A lone tryptophan marks one end of the site, in a loop that leads into a long, exposed β-strand. The target is a gamma subunit from Coprothermobacter, of the family comprising pyruvate:ferredoxin oxidoreductase and related 2-oxoacid:ferredoxin oxidoreductases, and the sequence shown may be one domain of it. The binder is a 68-residue minibinder. All structures and binding outcomes described here are computed, not measured.

Target sequence: MRREVYIVGSGGQGVVLMGALLAEAYALKNWNVVQTVVYDAAQRGGLARAEVVMSDTEIYYPKVRKADVVVAFSSDALPGAKSKMNGHTVILADESLRDKGVESLGFKVVYVPFERWAREELHSARVMNMVALGYCLKTLGDISLEEVEMALKERFKGDLFKLNMAAVKIGLEASEF

Starting binder: HETYRLYFHVSEDGEVRFLADEDEFMEAAEGEGVAISFSVRTEAAADAIVEQENEGYDPRAKVNLRRR

The tryptophan is target W31, and the strand runs from N32 to Y39. The binder lays its third strand alongside, with backbone hydrogen bonds from A35, S37 and S39 to target V37, Q35 and V33. On the binder's first helix, F25, M26 and A29 cover a nonpolar patch formed by target V16, L17 and V37. Binder R5 and E22 form salt bridges with target E24 and R155, respectively. Each candidate is compared with the parent sequence, the best design up to that point.

## Candidate 1

M26Y + E30R + K62D scores far below the parent sequence. Binder M26 rests on target V16 and L17, whereas the tyrosine reaches only V16, and neighboring F25 loses target Q35. R30 lies against target Y39, which the glutamate only grazes, and binder I36 gains target T36. Position 62 has no lasting target contact. A rigid ring may fit the patch less well than flexible methionine, although no substitution is isolated here.

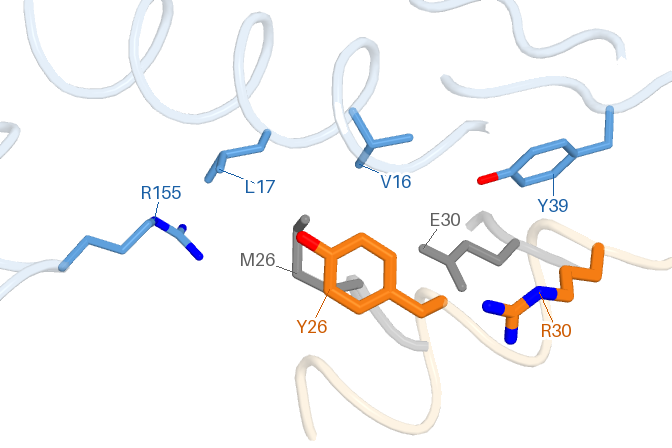
M26Y and E30R near target V16, L17, Y39 and R155, with old side chains in gray, new ones in orange and target residues in blue. Dashes in these pictures mark polar contacts in a single prediction; a bond that most other predictions lack is treated as absent in the text.

## Candidate 2

With E30S, computed binding goes down sharply. Both side chains, on the binder's first helix, only brush target Y39. The losses are distant: binder T42 gives up its hydrogen bond to target E58, and I49 and Q52 leave target P62, while R41 gains packing against target N30. The local contacts do not explain the drop.

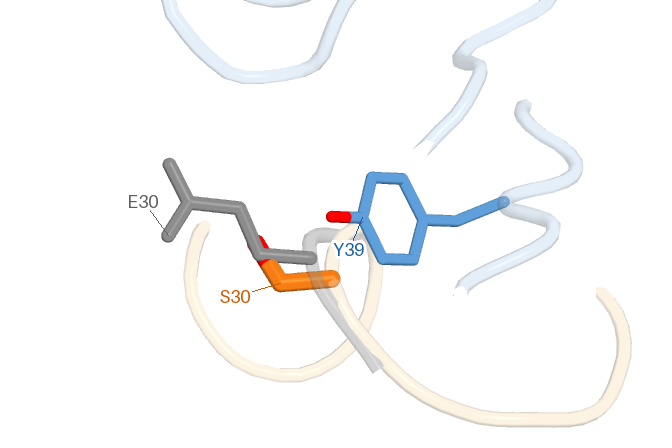
E30S beside target Y39.

## Candidate 3

H1P + I36V + S37A ranks level with the parent sequence and is not kept. Binder position 1 stays marginally in contact with target N30, as does position 36 with target V34, Q35 and T36. A37 retains the hydrogen bond to target Q35. That bond joins the two backbones, so it does not need the serine hydroxyl.

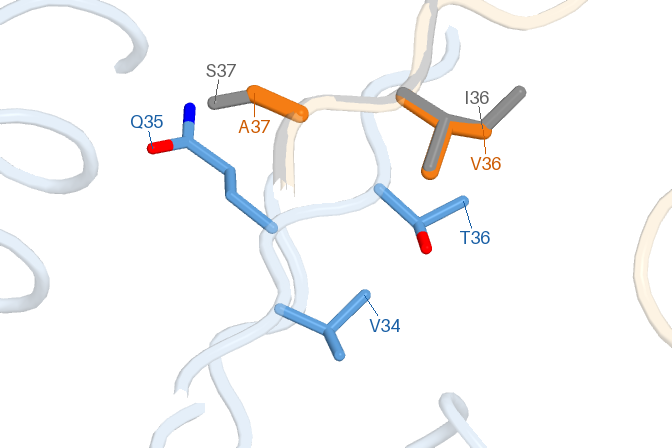
S37A and I36V opposite target V34, Q35 and T36.

## Candidate 4

T3R comes out ahead in the prediction and becomes the parent sequence. The threonine, in the binder's N-terminal loop, has no steady hold on the target. Arginine lies against target A27 and hydrogen-bonds to N30 and the backbone of W31. Binder E53 also gains contact with target P62. The improvement probably reflects reach and chemistry together: the long aliphatic stem covers the alanine and delivers hydrogen-bond donors to the loop just beyond the target helix.

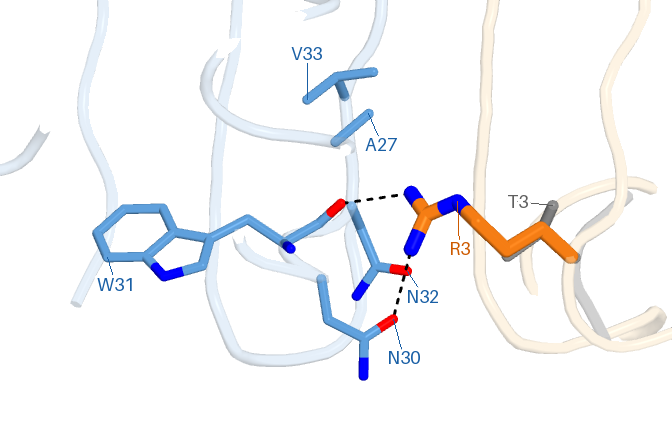
T3R with target A27, N30, W31, N32 and V33.

## Candidate 5

A45E leaves computed binding about unchanged and is not adopted. On the binder's second helix, the alanine skims target E58, I59 and Y60. Glutamate hydrogen-bonds to target N32 but presses against E58, which carries the same charge. Binder R3, F38 and R41 gain contacts, while hydrogen bonds from R41 to the target N30 backbone and from T42 to target E58 disappear, as does F25 packing on target V16. Gains and costs appear to cancel.

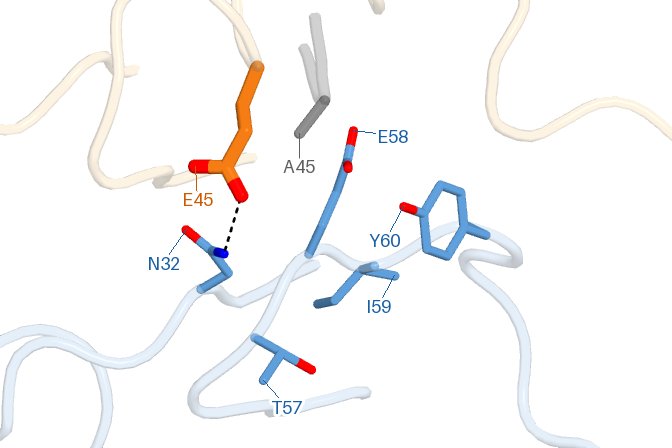
A45E among target N32, T57, E58, I59 and Y60.

## Candidate 6

A35Y ranks much worse than the parent sequence. The backbone hydrogen bond from this strand position to target V37 survives, but the binder's first helix loses packing: F25 leaves target V16 and Q35, and A29 leaves V37. The bulky ring plausibly displaces the helix from the nonpolar patch, whereas alanine leaves it room.

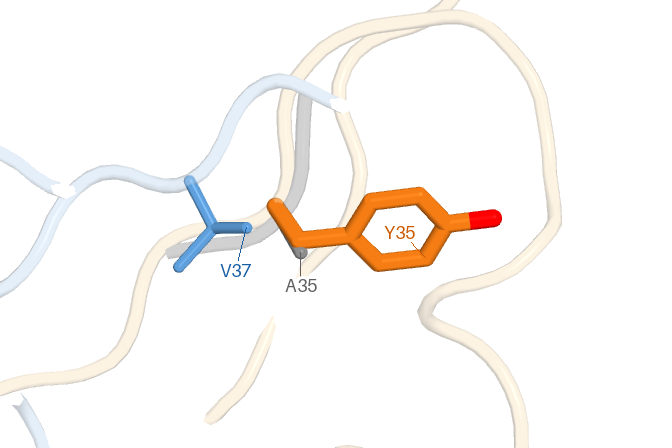
A35Y next to target V37.

## Candidate 7

R17E + F38L + K62D scores above the parent sequence, and all three substitutions are carried forward. Only position 38, on the pairing strand, touches the target, and leucine covers target V34 as phenylalanine does. Positions 17 and 62 make the binder more negative away from the interface. Binder T42 loses its hydrogen bond to target E58, and Q52 loses contact with target Y61. These contacts do not account for the gain, and no single substitution can be credited.

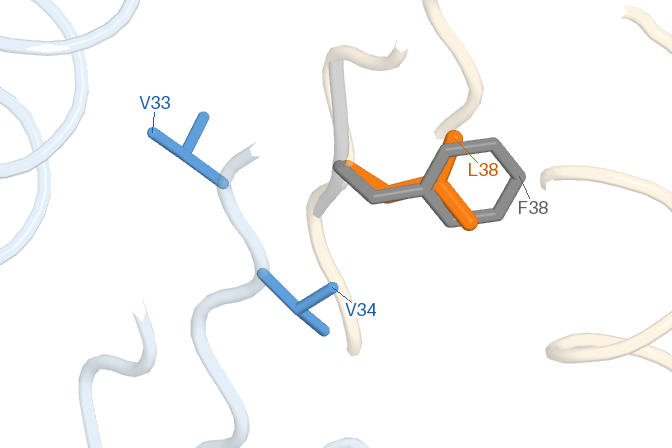
F38L with target V33 and V34.

## Candidate 8

E12L makes no appreciable difference to the ranking, so the parent sequence stands. Neither residue at this binder loop position engages the target, and the added nonpolar surface has no target partner to bury it.

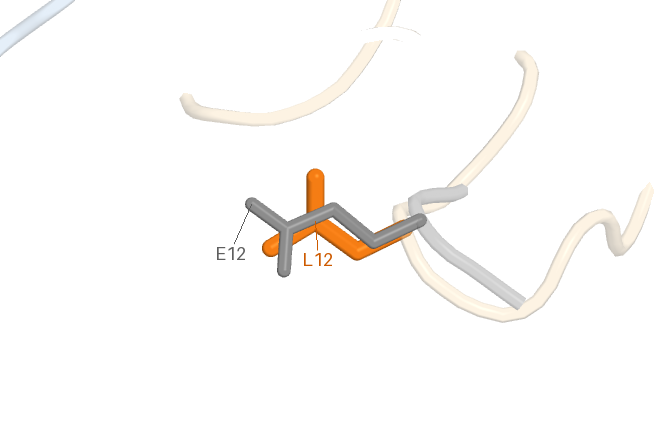
E12L, with no target residue close enough to be drawn.

## Candidate 9

Computed binding goes far down with M26K. Methionine covers target V16 and L17, but lysine makes no stable contact, and the binder shifts position. Binder F25 leaves target V16, and R3 loses its hydrogen bonds to target N30 and W31. The two side chains are similar in length, so the likely problem is a charged group facing a nonpolar surface. Together with the tyrosine in candidate 1, this suggests that the position prefers a flexible, uncharged side chain.

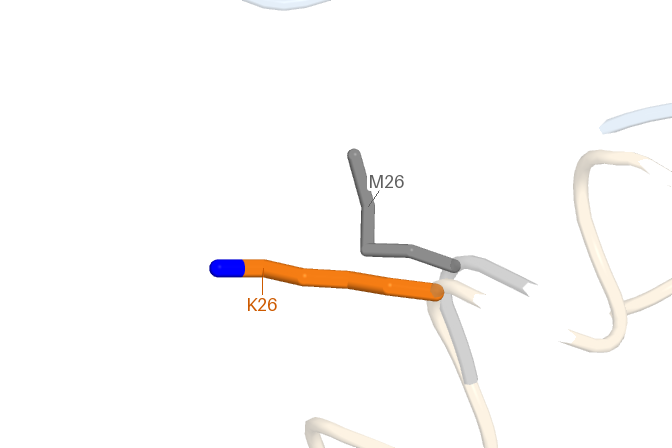
M26K, with the old binder laid onto the new pose and no target residue close enough to be drawn.

## Candidate 10

E30R + E43R + Q52W comes out about even in the prediction and is set aside. On the second helix, W52 extends the glutamine's contact with target P62 to include Y61, but binder F25 loses target Q35. R30 only skirts target Y39, and position 43 remains out of contact. The larger aromatic surface brings no net benefit in this combination. Because E30R is tolerated here and K62D in candidate 7, M26Y is the likeliest cause of the drop in candidate 1.

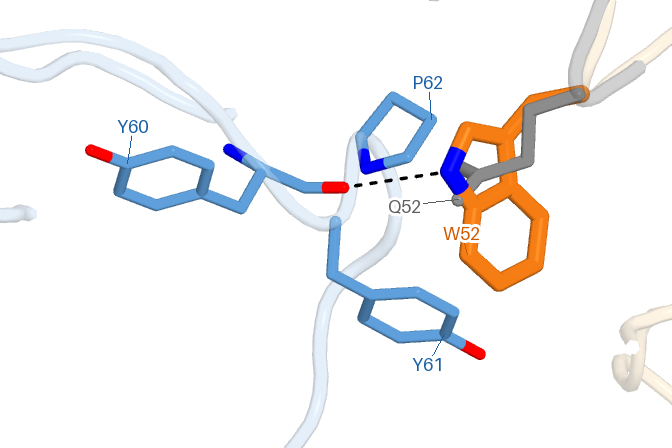
Q52W against target Y60, Y61 and P62.

## Candidate 11

E30A + G31N + S37H falls well behind in the prediction. Positions 30 and 31 remain at the fringe of target Y39, and H37 keeps the backbone bond to target Q35, yet the binder settles differently. Binder R3 trades its hydrogen bonds to target N30 and W31 for a salt bridge with E24 and contact with L28, and binder V40 leaves target N32. Histidine may crowd the paired strands, or replacing glycine may strain the binder's loop; the candidate does not separate these effects.

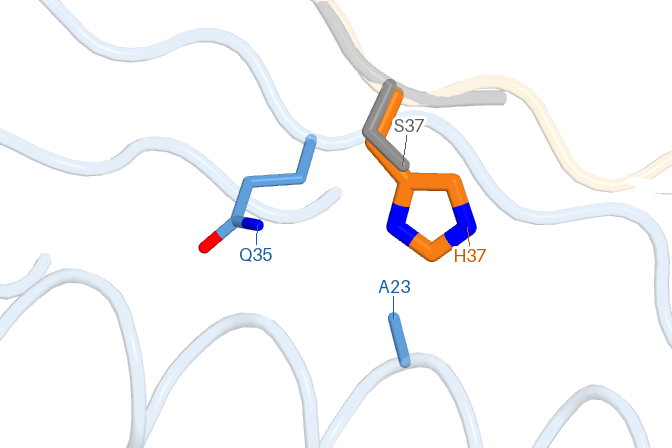
S37H near target A23 and Q35.

## Candidate 12

The reversion R3T scores far below the parent sequence. Threonine cannot replace the packing against target A27 or the hydrogen bonds to N30 and the W31 backbone. This mirrors candidate 4 and shows that the arginine's predicted contribution persists alongside the later substitutions.

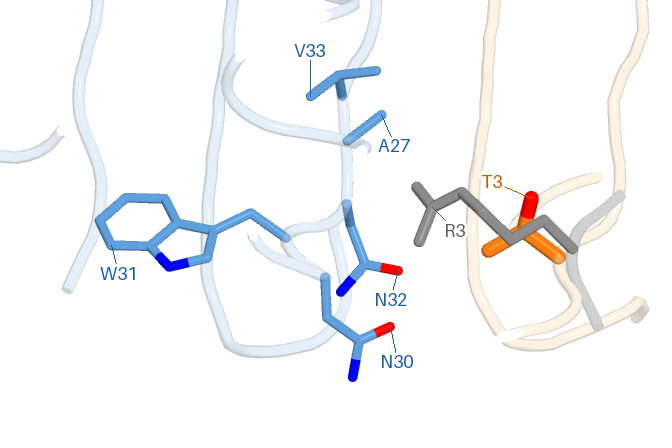
R3T with target A27, N30, W31, N32 and V33.

## Candidate 13

E30Y + A35G + R41L ranks far worse, and no bound arrangement can be modelled with confidence. In the parent sequence, binder R41 follows the pairing strand, hydrogen-bonds to the backbones of target N30 and D56, and lies against N30 and N32. Its own backbone also bonds to N32. Leucine lacks the side-chain donors, and glycine at 35 may loosen the strand opposite target V37. E30 only grazes target G11 and Y39. Any of the substitutions could contribute.

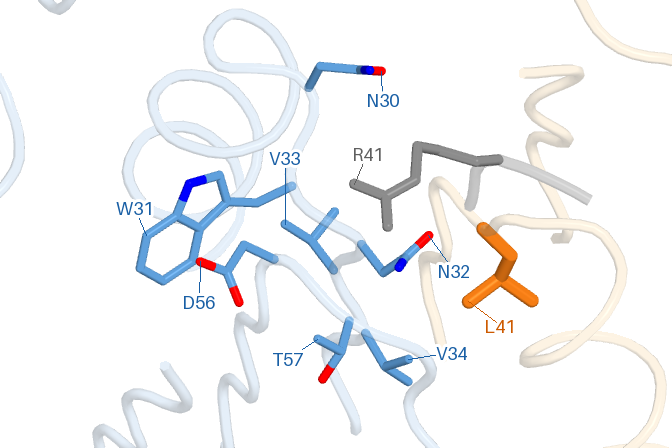
R41L, with the variant laid onto the earlier design's pose, near target N30, W31, N32, V33, V34, D56 and T57.

## Candidate 14

E30T scores on a par with the parent sequence and is not retained. Threonine brushes target Y39, while the slight contact with G11 disappears. The negative charge at binder position 30 therefore seems dispensable in this background. The contacts do not reveal why threonine is tolerated when serine, on an earlier parent sequence, is not.

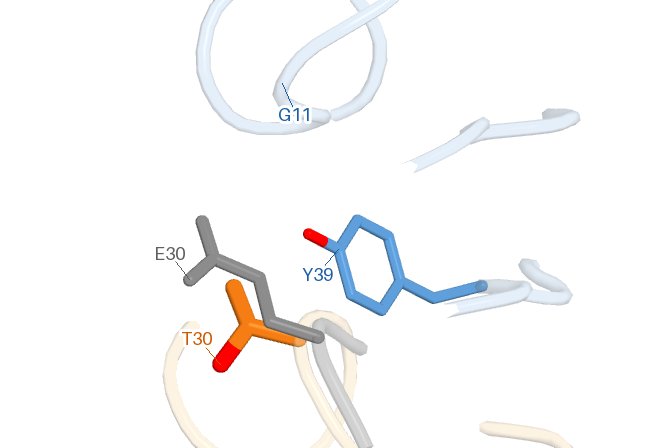
E30T beside target G11 and Y39.

## Candidate 15

With L38E + R41I + E53L, computed binding goes down steeply and the binder has no reliable placement. Glutamate puts a charge where leucine covers target V34, and isoleucine cannot supply the arginine's side-chain hydrogen bonds to the target N30 and D56 backbones. Binder E53 is only peripheral to target T36, P62 and K63. Loss of R41 is shared with candidate 13, which points to its importance without isolating it.

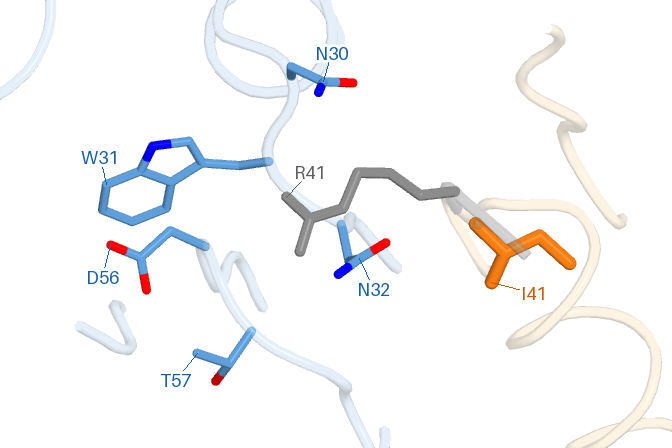
R41I, with the variant laid onto the earlier design's pose, near target N30, W31, N32, D56 and T57.

## Candidate 16

R3Q + E22N + S37G comes out far behind in the prediction. Q3 keeps target A27 and the bond to the W31 backbone but loses the bond to N30. Neutral N22 gives up the salt bridge and scarcely reaches target R155. G37 still pairs with target Q35, although glycine generally destabilizes strands. The binder shifts, and F25 leaves target V16. Several modest losses may add up here.

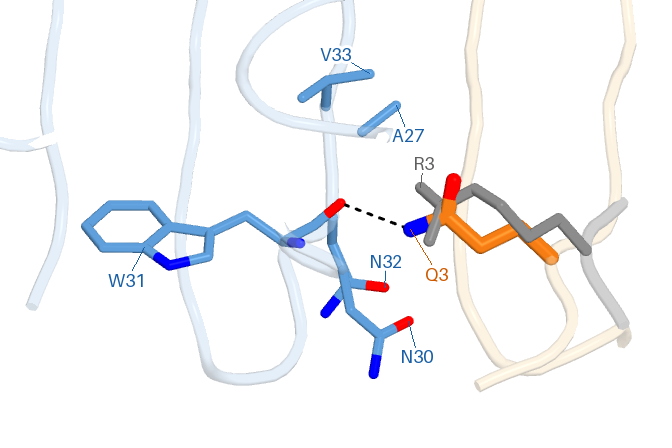
R3Q with target A27, N30, W31, N32 and V33.

## Final design

The best design overall is candidate 7, which carries T3R + R17E + F38L + K62D relative to the start. It ranks better than the starting binder, and its interface is predicted with confidence.

Final binder: HERYRLYFHVSEDGEVEFLADEDEFMEAAEGEGVAISLSVRTEAAADAIVEQENEGYDPRADVNLRRR

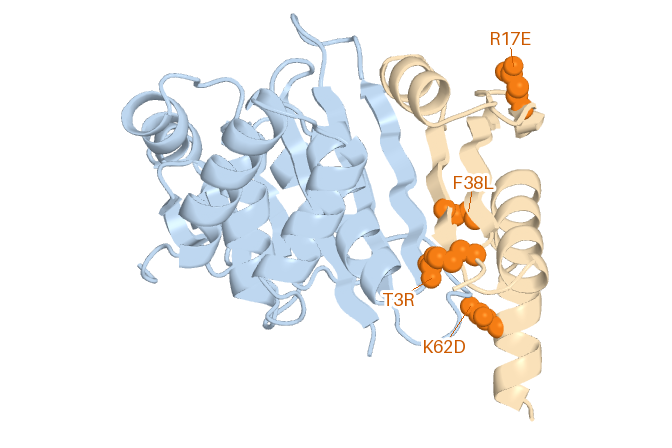
The whole final complex, with the target in pale blue, the binder in pale orange and side chains that differ from the start as orange spheres.

The predictions favor a binder that pairs with the target strand through backbone bonds at positions 35, 37 and 39. Small side chains suit the first two: alanine at 35, and serine or alanine at 37. Position 38 takes a nonpolar residue, leucine or phenylalanine, over target V34, which binder I49 also covers. The patch around target V16 and L17 is best matched by methionine at 26, flanked by F25 and A29.

At the target's N30–W31 loop, the predictions favor long hydrogen-bond donors. Arginine at binder position 3 has the clearest support, while the case for R41 rests on combined substitutions. The salt bridges from binder R5 to target E24 and from E22 to R155 persist in the final design, though neither is tested alone.

The predictions argue against a positive charge at 26, a bulky ring at 35, threonine at 3 and, for unclear reasons, serine at 30. Glycine in the pairing strand, a charge at 38 and nonpolar residues at 41 appear only in combinations that rank far worse, and warrant caution. Extra contacts from positions 45 and 52 bring no predicted gain in the candidates tried.